# Antibody mutations against an Arm DNA-binding domain

The target is an Arm DNA-binding domain-containing protein from Bacteroidota: MKTKTSLLFYLKKPKNYQKGPVPIYLRITVESKRAEFITGRECEPGRWNAVAGRVTGAKEAVKSVNVYLGNLEQQLLDNGRDNQKQVSERRS

The starting antibody Fv, numbered sequentially along its heavy (H:) and light (L:) chains: VH: EVQLVESGGGLVQPGGSLRLSCAASGFTLTSYSMDWVRQAPGKGLEWVADVEKGGTIKIYNQRFKGRFTLSVDRSKNTLYLQMNSLRAEDTAVYYCARESSTLDYLLYWGQGTLVTVSS VL: DIQMTQSPSSLSASVGDRVTITCKASQDVGKLLAWYQQKPGKAPKLLIYSASTLQTGVPSRFSGSGSGTDFTLTISSLQPEDFATYYCQQYNAYPYTFGQGTKVEIK

Structure prediction before any mutation:
């Protein structure tokens, strides 16, 4: 009945990755259509909780990244009905 | 070579103050998070405070609320712990430690400096 | 605060013995756990970080396992230089907290 929107934050290792922080990407899925974009934040793989889609640790810098990701998630879920409706109606 | 050298410990009466120093060499102090950890004689380790990478954000163990203050002198590459209103239970060896570059565990430790609070 | 409880508080062992030390967190700390070795009169030395990753230069007889709340440090064949006190430490949340320590003594 309701249109499904799902969000996934994940690390996207660059080609030939060896070490260092990795960009955090966001995948938005509306029904079966996907869009992905870079969040502008990065994370060492050892700090990433893939289940939670969040950076781990106690530091204020970690909290700042997770607040940003959470705000982005909430903003996109709040706009998800409008975006889903626009995608369904094929805005021109 | 990474080195951390604590100093400033000594004998102080209850209610007194001491400033501990942690002189860092082999790296730029503010490029890493730095911590103070203490150990009372014959006891375990207790985390005291952290200055995060960049040198600005300072987090304190609330057990010492308002009595301990961190500061950084970039020109001397030195971290300070100002301890006020000292109590007998503050008697301990105080260690300075540097975290790893990417995670938060304590990789390098100084030798420690002894603070004794006694009448 | 996250309390870290080590077991046992002390143990006696012989050279060549397999030694197991456990550390239990009062809250889920994921894998953000380190193990330190401390000899009398010396600063602690990092052995293991991220629960199971061996620090460079640490002998392979040391290993760590666990996640969440239950963690184990294992010394597969105890050597004379391994008689020391061992501490676990969580770094998942402020304040960082240590276990009370486990003293490993010569039998």
């Amino acid at each position: 009945m309701k249109t499904k929107t799902s969000l996934l934050f994940y690390l996207k290792k660059p080609k030939n990755y060896q070490k260092g922080p990795v960009p955090i990407y966001l995948r938005i899925t509306v029904e079966s259509k996907r869009a992905e974009f870079i969040t502008g934040r990065e994370c060492e793989p050892g700090r990433w909780n893939a289940v939670a889609g969040r950076v781990t640790g106690a530091k204020e810098a970690v909290k700042s990244v997770n607040v940003y990701l959470g705000n982005l998630e909430q903003q996109l879920l709040d706009n998800g009905r409008d975006n889903q409706k626009q995608v369904s109606e094929r805005r021109s | 070579e990474v080195q951390l050298v604590e100093s400033g410990g000594g004998l102080v009466q209850p209610g007194g103050s001491l400033r501990l120093s942690c002189a860092a060499s082999g790296f730029t102090l503010t490029s890493y998070s730095m911590d103070w950890v203490r150990q009372a004689p014959g006891k375990g380790l207790e985390w005291v405070a952290d200055v995060e990478k960049g040198g600005t954000i300072k987090i304190y163990n609330q057990r010492f609320k308002g009595r301990f203050t961190l500061s950084v002198d970039r020109s001397k590459n030195t971290l300070y712990l100002q301890m006020n209103s000292l109590r007998a239970e503050d008697t301990a060896v105080y260690y300075c430690a540097r975290e790893s570059s990417t995670l938060d565990y304590l990789l390098y430790w100084g030798q420690g400096t002894l603070v004794t609070v006694s009448s | 605060d996250i309390q870290m409880t080590q077991s046992p508080s002390s143990l006696s062992a012989s050279v060549g013995d397999r030694v197991t030390i456990t550390c239990k967190a009062s809250q889920d700390v994921g894998k953000l756990l380190a193990w330190y070795q401390q000899k009398p009169g010396k600063a602690p030395k990092l052995l293991i970080y991220s629960a199971s990753t061996l620090q460079t230069g640490v002998p392979s007889r040391f290993s760590g396992s666990g996640s969440g709340t239950d963690f184990t440090l294992t010394i597969s064949s105890l050597q004379p230089e391994d008689f020391a006190t061992y501490y676990c430490q969580q770094y998942n949340a402020y304040p960082y907290t240590f276990g009370q320590g486990t003293k490993v003594e010569i039998k």

All structures and effects on binding here are a model's predictions, not measurements.

## H:D50G and L:K31L

Is the antibody a worse binder than its parent, the starting design, after H:D50G and L:K31L?

Result: No, it is predicted to bind better, and it becomes the parent. In CDR-H2, H:G50 gives up a salt bridge to the target's K59. In CDR-L1, L:L31 grazes target G46, where lysine had no steady contact. H:T102 gains a hydrogen bond to target E44, and H:L103 and L:L32 settle against E44 and R47 respectively. This design alone cannot show which mutation helps.

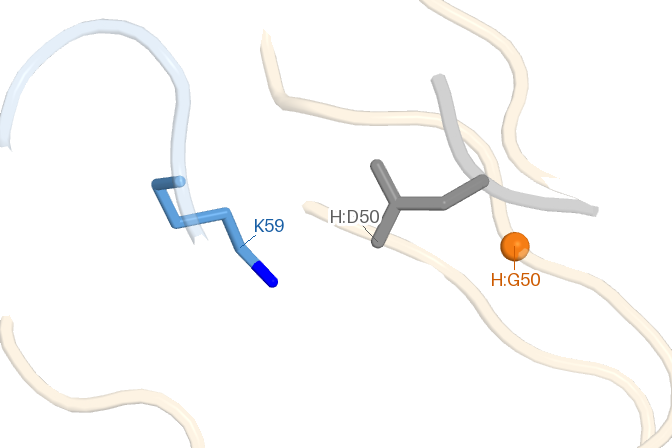
H:D50G beside target K59, with the old side chain gray, the new one orange and target residues blue. Throughout, dashed lines are the polar contacts of just the one model drawn; the text counts only contacts that most of the models share.

## L:Y94I

Could L:Y94I weaken the interaction with the target?

Result: Yes, it is predicted to weaken it greatly. In CDR-L3, L:Y94 rests against target A58 and hydrogen-bonds to K59. Isoleucine has neither ring nor hydroxyl, and the model finds no reliable binding arrangement. The parent stays.

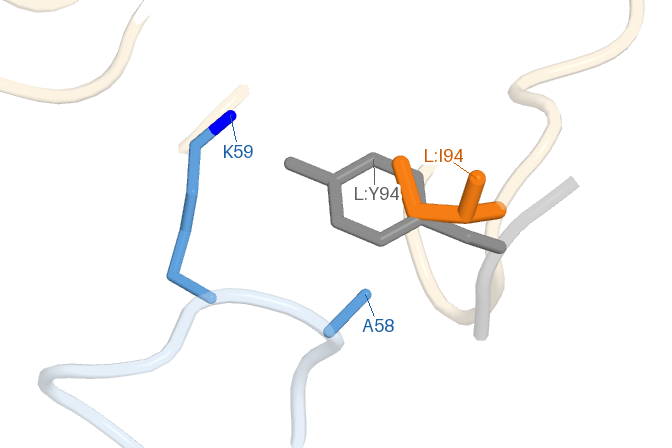
L:Y94I with target A58 and K59.

## H:E99T and H:T102K

Do H:E99T and H:T102K make a better or a worse binder?

Result: A far worse one, by prediction, so neither is kept. In the parent's CDR-H3, H:E99 forms a salt bridge with target K59, while H:T102 hydrogen-bonds to E44 and, through its backbone, to R47. The mutant cannot be placed with confidence. Removing an acid and adding a base may both be costly near the target's positive side chains, but their effects are not separated.

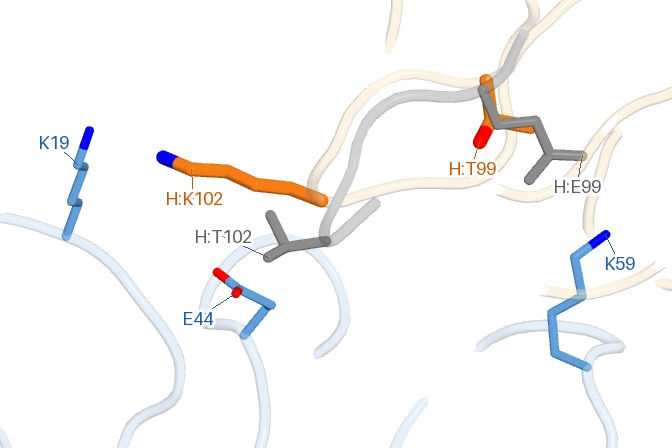
H:E99T and H:T102K with target K19, E44 and K59.

## L:Y94S

Does L:Y94S leave binding unchanged?

Result: No, predicted binding drops sharply, and the parent stays. Serine only brushes target A58 and loses the hydrogen bond to K59. It keeps a hydroxyl, but presumably lacks tyrosine's reach and surface.

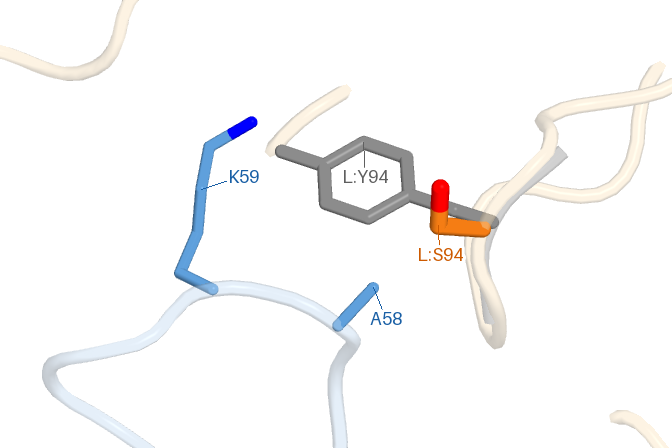
L:Y94S with target A58 and K59.

## H:E52D and L:Y94W

If we introduce H:E52D and L:Y94W, should the binder improve?

Result: No, expect a decline; both are dropped. In CDR-H2, the shorter H:D52 trades a hydrogen bond to the backbone of target E60 for a salt bridge with K59. L:W94 lies against A58 and K59 and hydrogen-bonds to the A58 backbone instead of K59. H:S33 and H:D104 gain polar contacts with K59, while L:Y96 loses its own. The rearrangement seems not to pay, though either mutation could be responsible.

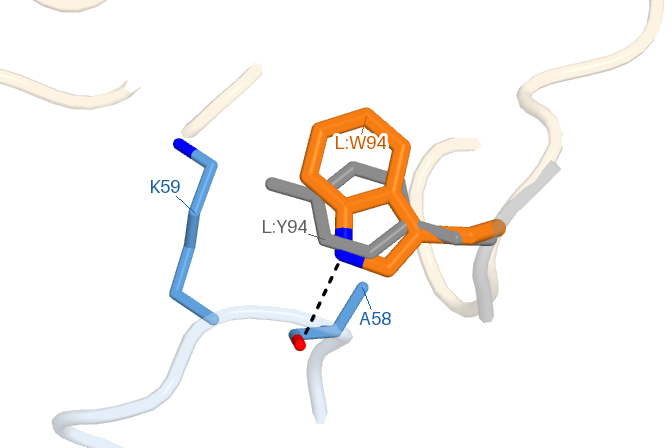
L:Y94W with target A58 and K59.

## L:G30N

Is the antibody a worse binder than its parent after L:G30N?

Result: No, it is predicted to bind better, and it becomes the parent. This CDR-L1 glycine has no lasting target contact. Asparagine hydrogen-bonds to target N49 and sits against T56. Its neutral amide plausibly suits these polar loop residues, extending the interface without displacing other contacts.

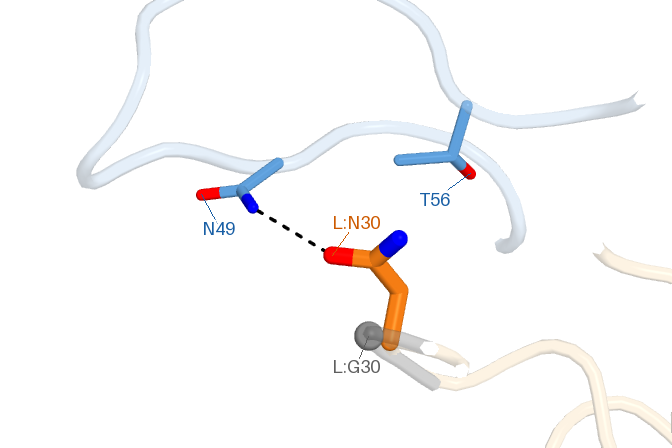
L:G30N with target N49 and T56.

## L:Y94E

Could L:Y94E weaken the interaction?

Result: Yes, a large loss is predicted, and the parent stays. An acid might seem a natural partner for target K59, but L:E94 forms no salt bridge and loses tyrosine's hydrogen bond. It still touches A58, whose methyl group is probably a poor neighbor for a charge.

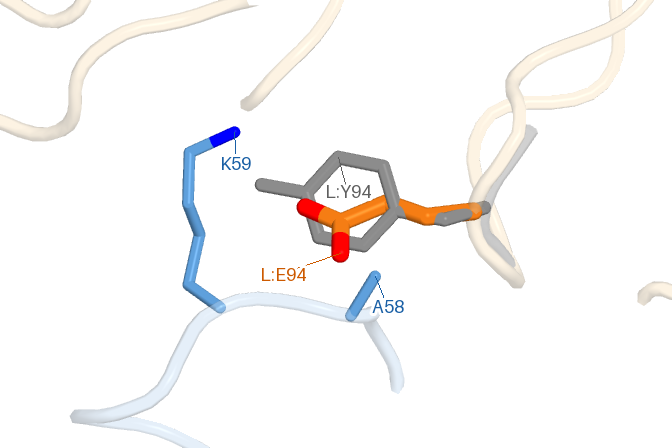
L:Y94E with target A58 and K59.

## L:Y94H

Does L:Y94H make a better or a worse binder?

Result: A worse one in the model, so it is dropped. Histidine keeps the contact with target A58 but not the hydrogen bond to K59. The decline is milder than with serine or glutamate, perhaps because the smaller ring partly reproduces tyrosine's shape.

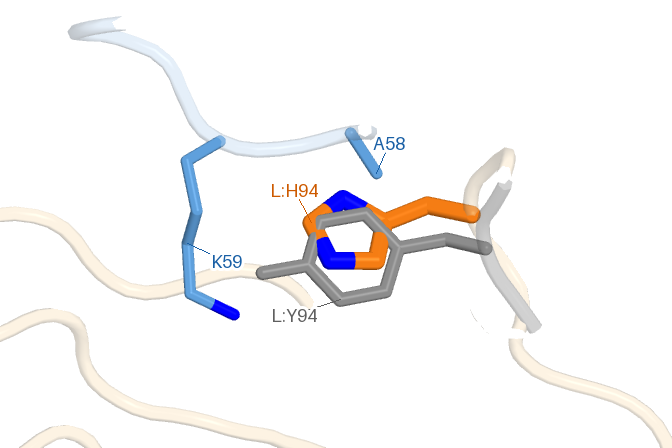
L:Y94H with target A58 and K59.

## H:D104W and L:L31F

Do H:D104W and L:L31F leave binding unchanged?

Result: No, predicted binding goes down, and the parent stays. In CDR-H3, H:W104 lies against target R47, K59 and V62 but gives up aspartate's salt bridge to R47. L:F31 spreads from G46 onto R47 and W48. Meanwhile, H:T102 loses its hydrogen bond to E44, and H:L103 shifts from E44 toward G46. The added aromatic surface apparently fails to repay these losses, though neither mutation is tested alone.

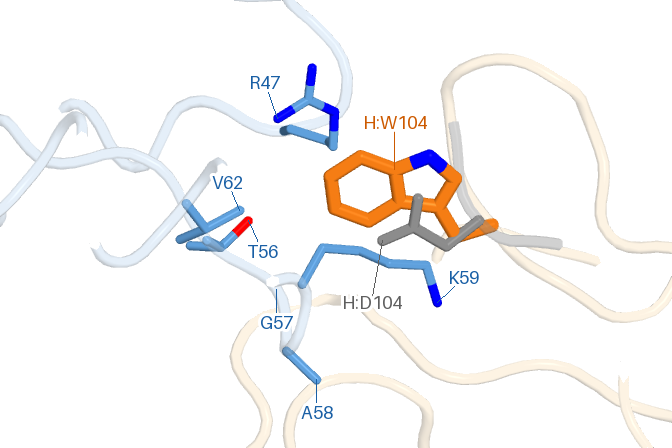
H:D104W with target R47, T56, G57, A58, K59 and V62.

## H:L103F

If we introduce H:L103F, should the binder improve?

Result: No, expect no meaningful change; the parent stays. Like leucine, this CDR-H3 phenylalanine rests against target E44 and R47, and it also reaches G46. However, H:T102 loses its hydrogen bonds to E44 and R47, and L:L32 leaves R47. Gains and losses may roughly cancel.

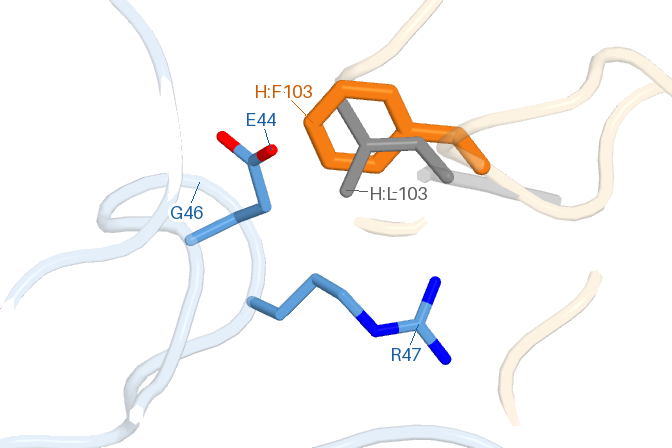
H:L103F with target E44, G46 and R47.

## L:L31K

Is the antibody a worse binder than its parent after L:L31K?

Result: No, predicted binding is about the same, and leucine is retained. Restoring the original lysine removes the light touch on target G46, along with the H:T102 hydrogen bond to E44 and the L:L32 contact with R47.

Since this costs little, H:D50G probably supplied most of the first design's gain, although the parent now also carries L:G30N. The contacts do not explain why losing that salt bridge would help. One possibility is that the aspartate crowded the other acids around K59.

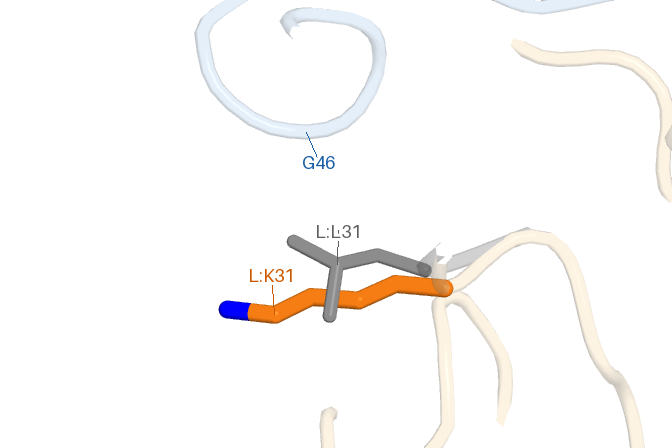
L:L31K with target G46.

## L:Y91Q

Could L:Y91Q weaken the interaction?

Result: Unlikely; it is predicted to strengthen it, and this design becomes the parent. Both tyrosine and glutamine at this CDR-L3 position only skim target G57 and A58, so the effect looks indirect. H:D104 gains a salt bridge with K59, while the L:N92 backbone hydrogen bond to A58 and the L:Y94 hydrogen bond to K59 disappear. The slimmer side chain may let the loops settle so that H:D104 reaches both R47 and K59.

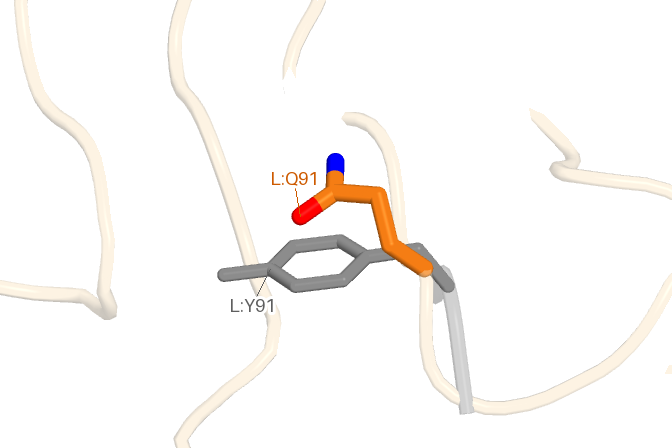
L:Y91Q, with no target residue close enough to be drawn.

## H:D104N

Does H:D104N make a better or a worse binder?

Result: A worse one, by prediction, and the parent stays. Salt bridges to target R47 and K59 give way to a hydrogen bond with R47. L:Y94 regains its bond to K59, while H:T102 loses a contact with P21. Asparagine is nearly the same size as aspartate, so the negative charge is probably what matters.

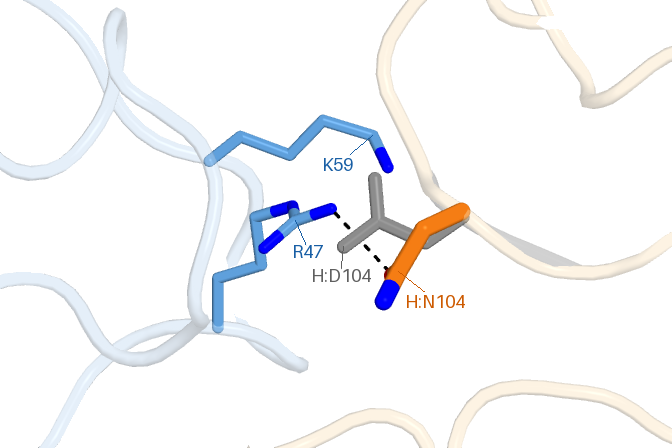
H:D104N with target R47 and K59.

## H:L103K

Does H:L103K leave binding unchanged?

Result: No, predicted binding falls, and leucine stays. Lysine forms a salt bridge with target E44 but no longer rests against R47. H:T102 also loses its backbone hydrogen bond to R47 and its contact with P21. Since phenylalanine is tolerated, this position seems to prefer a nonpolar side chain to a positive one beside the arginine.

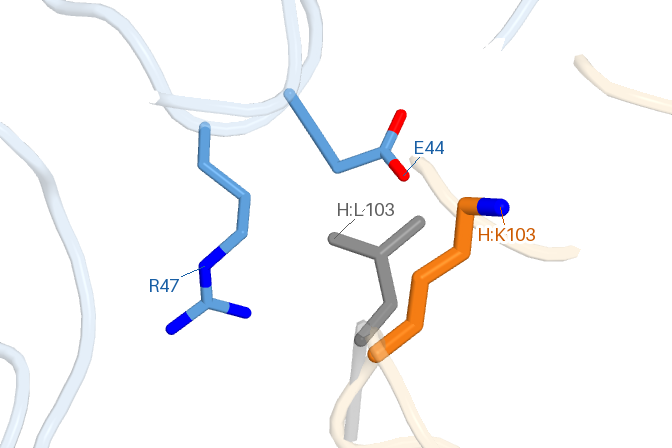
H:L103K with target E44 and R47.

## H:S33L

If we introduce H:S33L, should the binder improve?

Result: No, expect a steep decline; serine stays. This CDR-H1 serine only grazes target K59, whereas leucine presses against it, and H:T102 loses its contact with P21. A bulky nonpolar group may crowd the lysine's polar surroundings, though the contacts alone do not explain so large a loss.

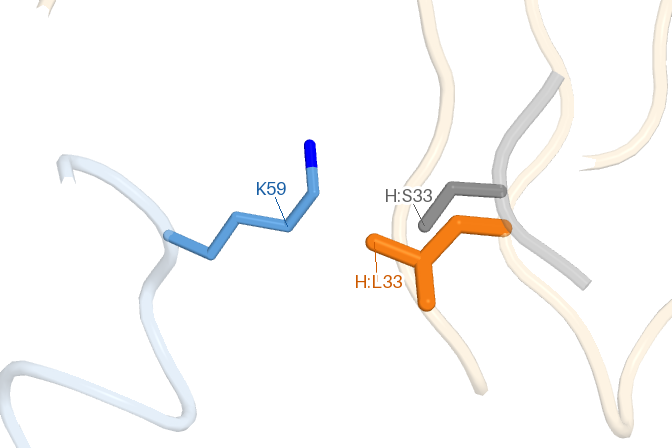
H:S33L with target K59.

## L:N30S

Is the antibody a worse binder than its parent after L:N30S?

Result: Yes, it is predicted to bind worse, so asparagine stays. Serine still touches target T56 but loses the hydrogen bond to N49. A new bond from L:N92 to the G57 backbone apparently does not compensate. Together with the glycine comparison, this suggests that reaching N49 is what makes asparagine useful.

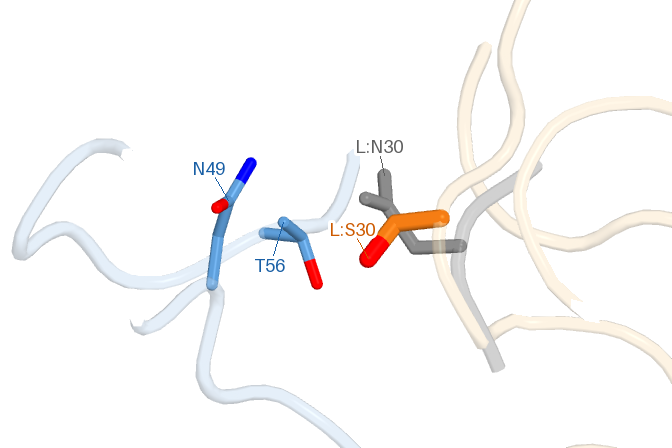
L:N30S with target N49 and T56.

## L:Y94L

Could L:Y94L weaken the interaction?

Result: Yes, it is predicted to weaken it, and tyrosine stays. Leucine keeps the contact with target A58, and H:E52 gains one with E60. In this parent, L:Y94 already lacks its hydrogen bond to K59, so that bond cannot be its whole advantage. The ring's size and shape probably matter too. The contacts do not show why leucine loses less than isoleucine did in an earlier parent.

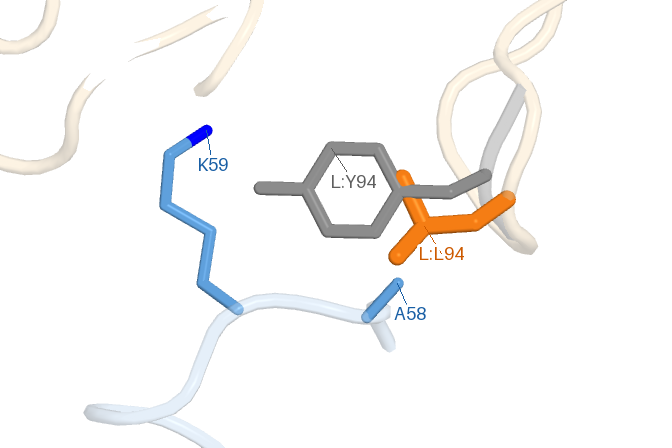
L:Y94L with target A58 and K59.

## What the predictions favor against this target

The best design carries H:D50G, L:G30N, L:K31L and L:Y91Q. It has a confidently modelled interface and is predicted to bind far better than the starting design.

Its sequence: VH: EVQLVESGGGLVQPGGSLRLSCAASGFTLTSYSMDWVRQAPGKGLEWVAGVEKGGTIKIYNQRFKGRFTLSVDRSKNTLYLQMNSLRAEDTAVYYCARESSTLDYLLYWGQGTLVTVSS VL: DIQMTQSPSSLSASVGDRVTITCKASQDVNLLLAWYQQKPGKAPKLLIYSASTLQTGVPSRFSGSGSGTDFTLTISSLQPEDFATYYCQQQNAYPYTFGQGTKVEIK

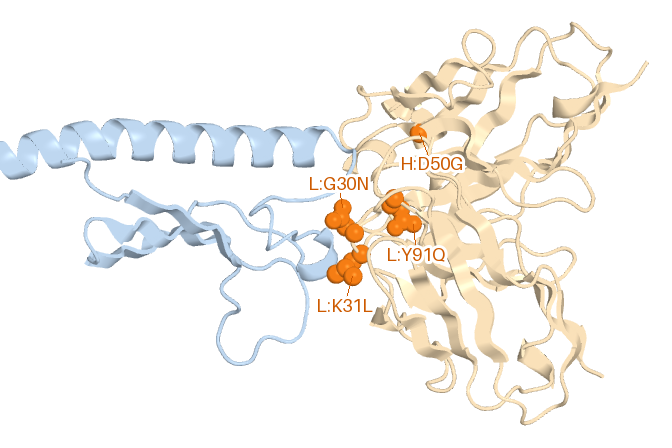
The whole final complex, with the target pale blue, the binder pale orange and side chains that differ from the start as orange spheres.

The predictions favor well-placed acids facing the target's R47 and K59. H:D104 bridges both, H:E99 pairs with K59, and H:E52 touches K59 while hydrogen-bonding to the E60 backbone. L:Y96 adds a hydrogen bond to K59, and H:I57 rests against E60. Only H:D104 has its charge tested in isolation. More acid is not always better: H:50 appears to do better as glycine, and glutamate fares badly at L:94.

Along the target's short helix and adjoining E44, the model favors a nonpolar H:103, either leucine or phenylalanine, beside the hydrogen-bonding H:T102. L:L32 lies against R47 and T56, while L:31 accepts leucine or lysine. Facing the target's loops, the preferred residues are asparagine at L:30 to reach N49, tyrosine at L:94 against A58, and glutamine rather than tyrosine at L:91.

The predictions argue against every replacement tried for L:Y94, against neutralizing H:D104, and against leucine at H:33 or lysine at H:103. An added contact is no guarantee of better predicted binding, especially when it disturbs those already made with R47 and K59.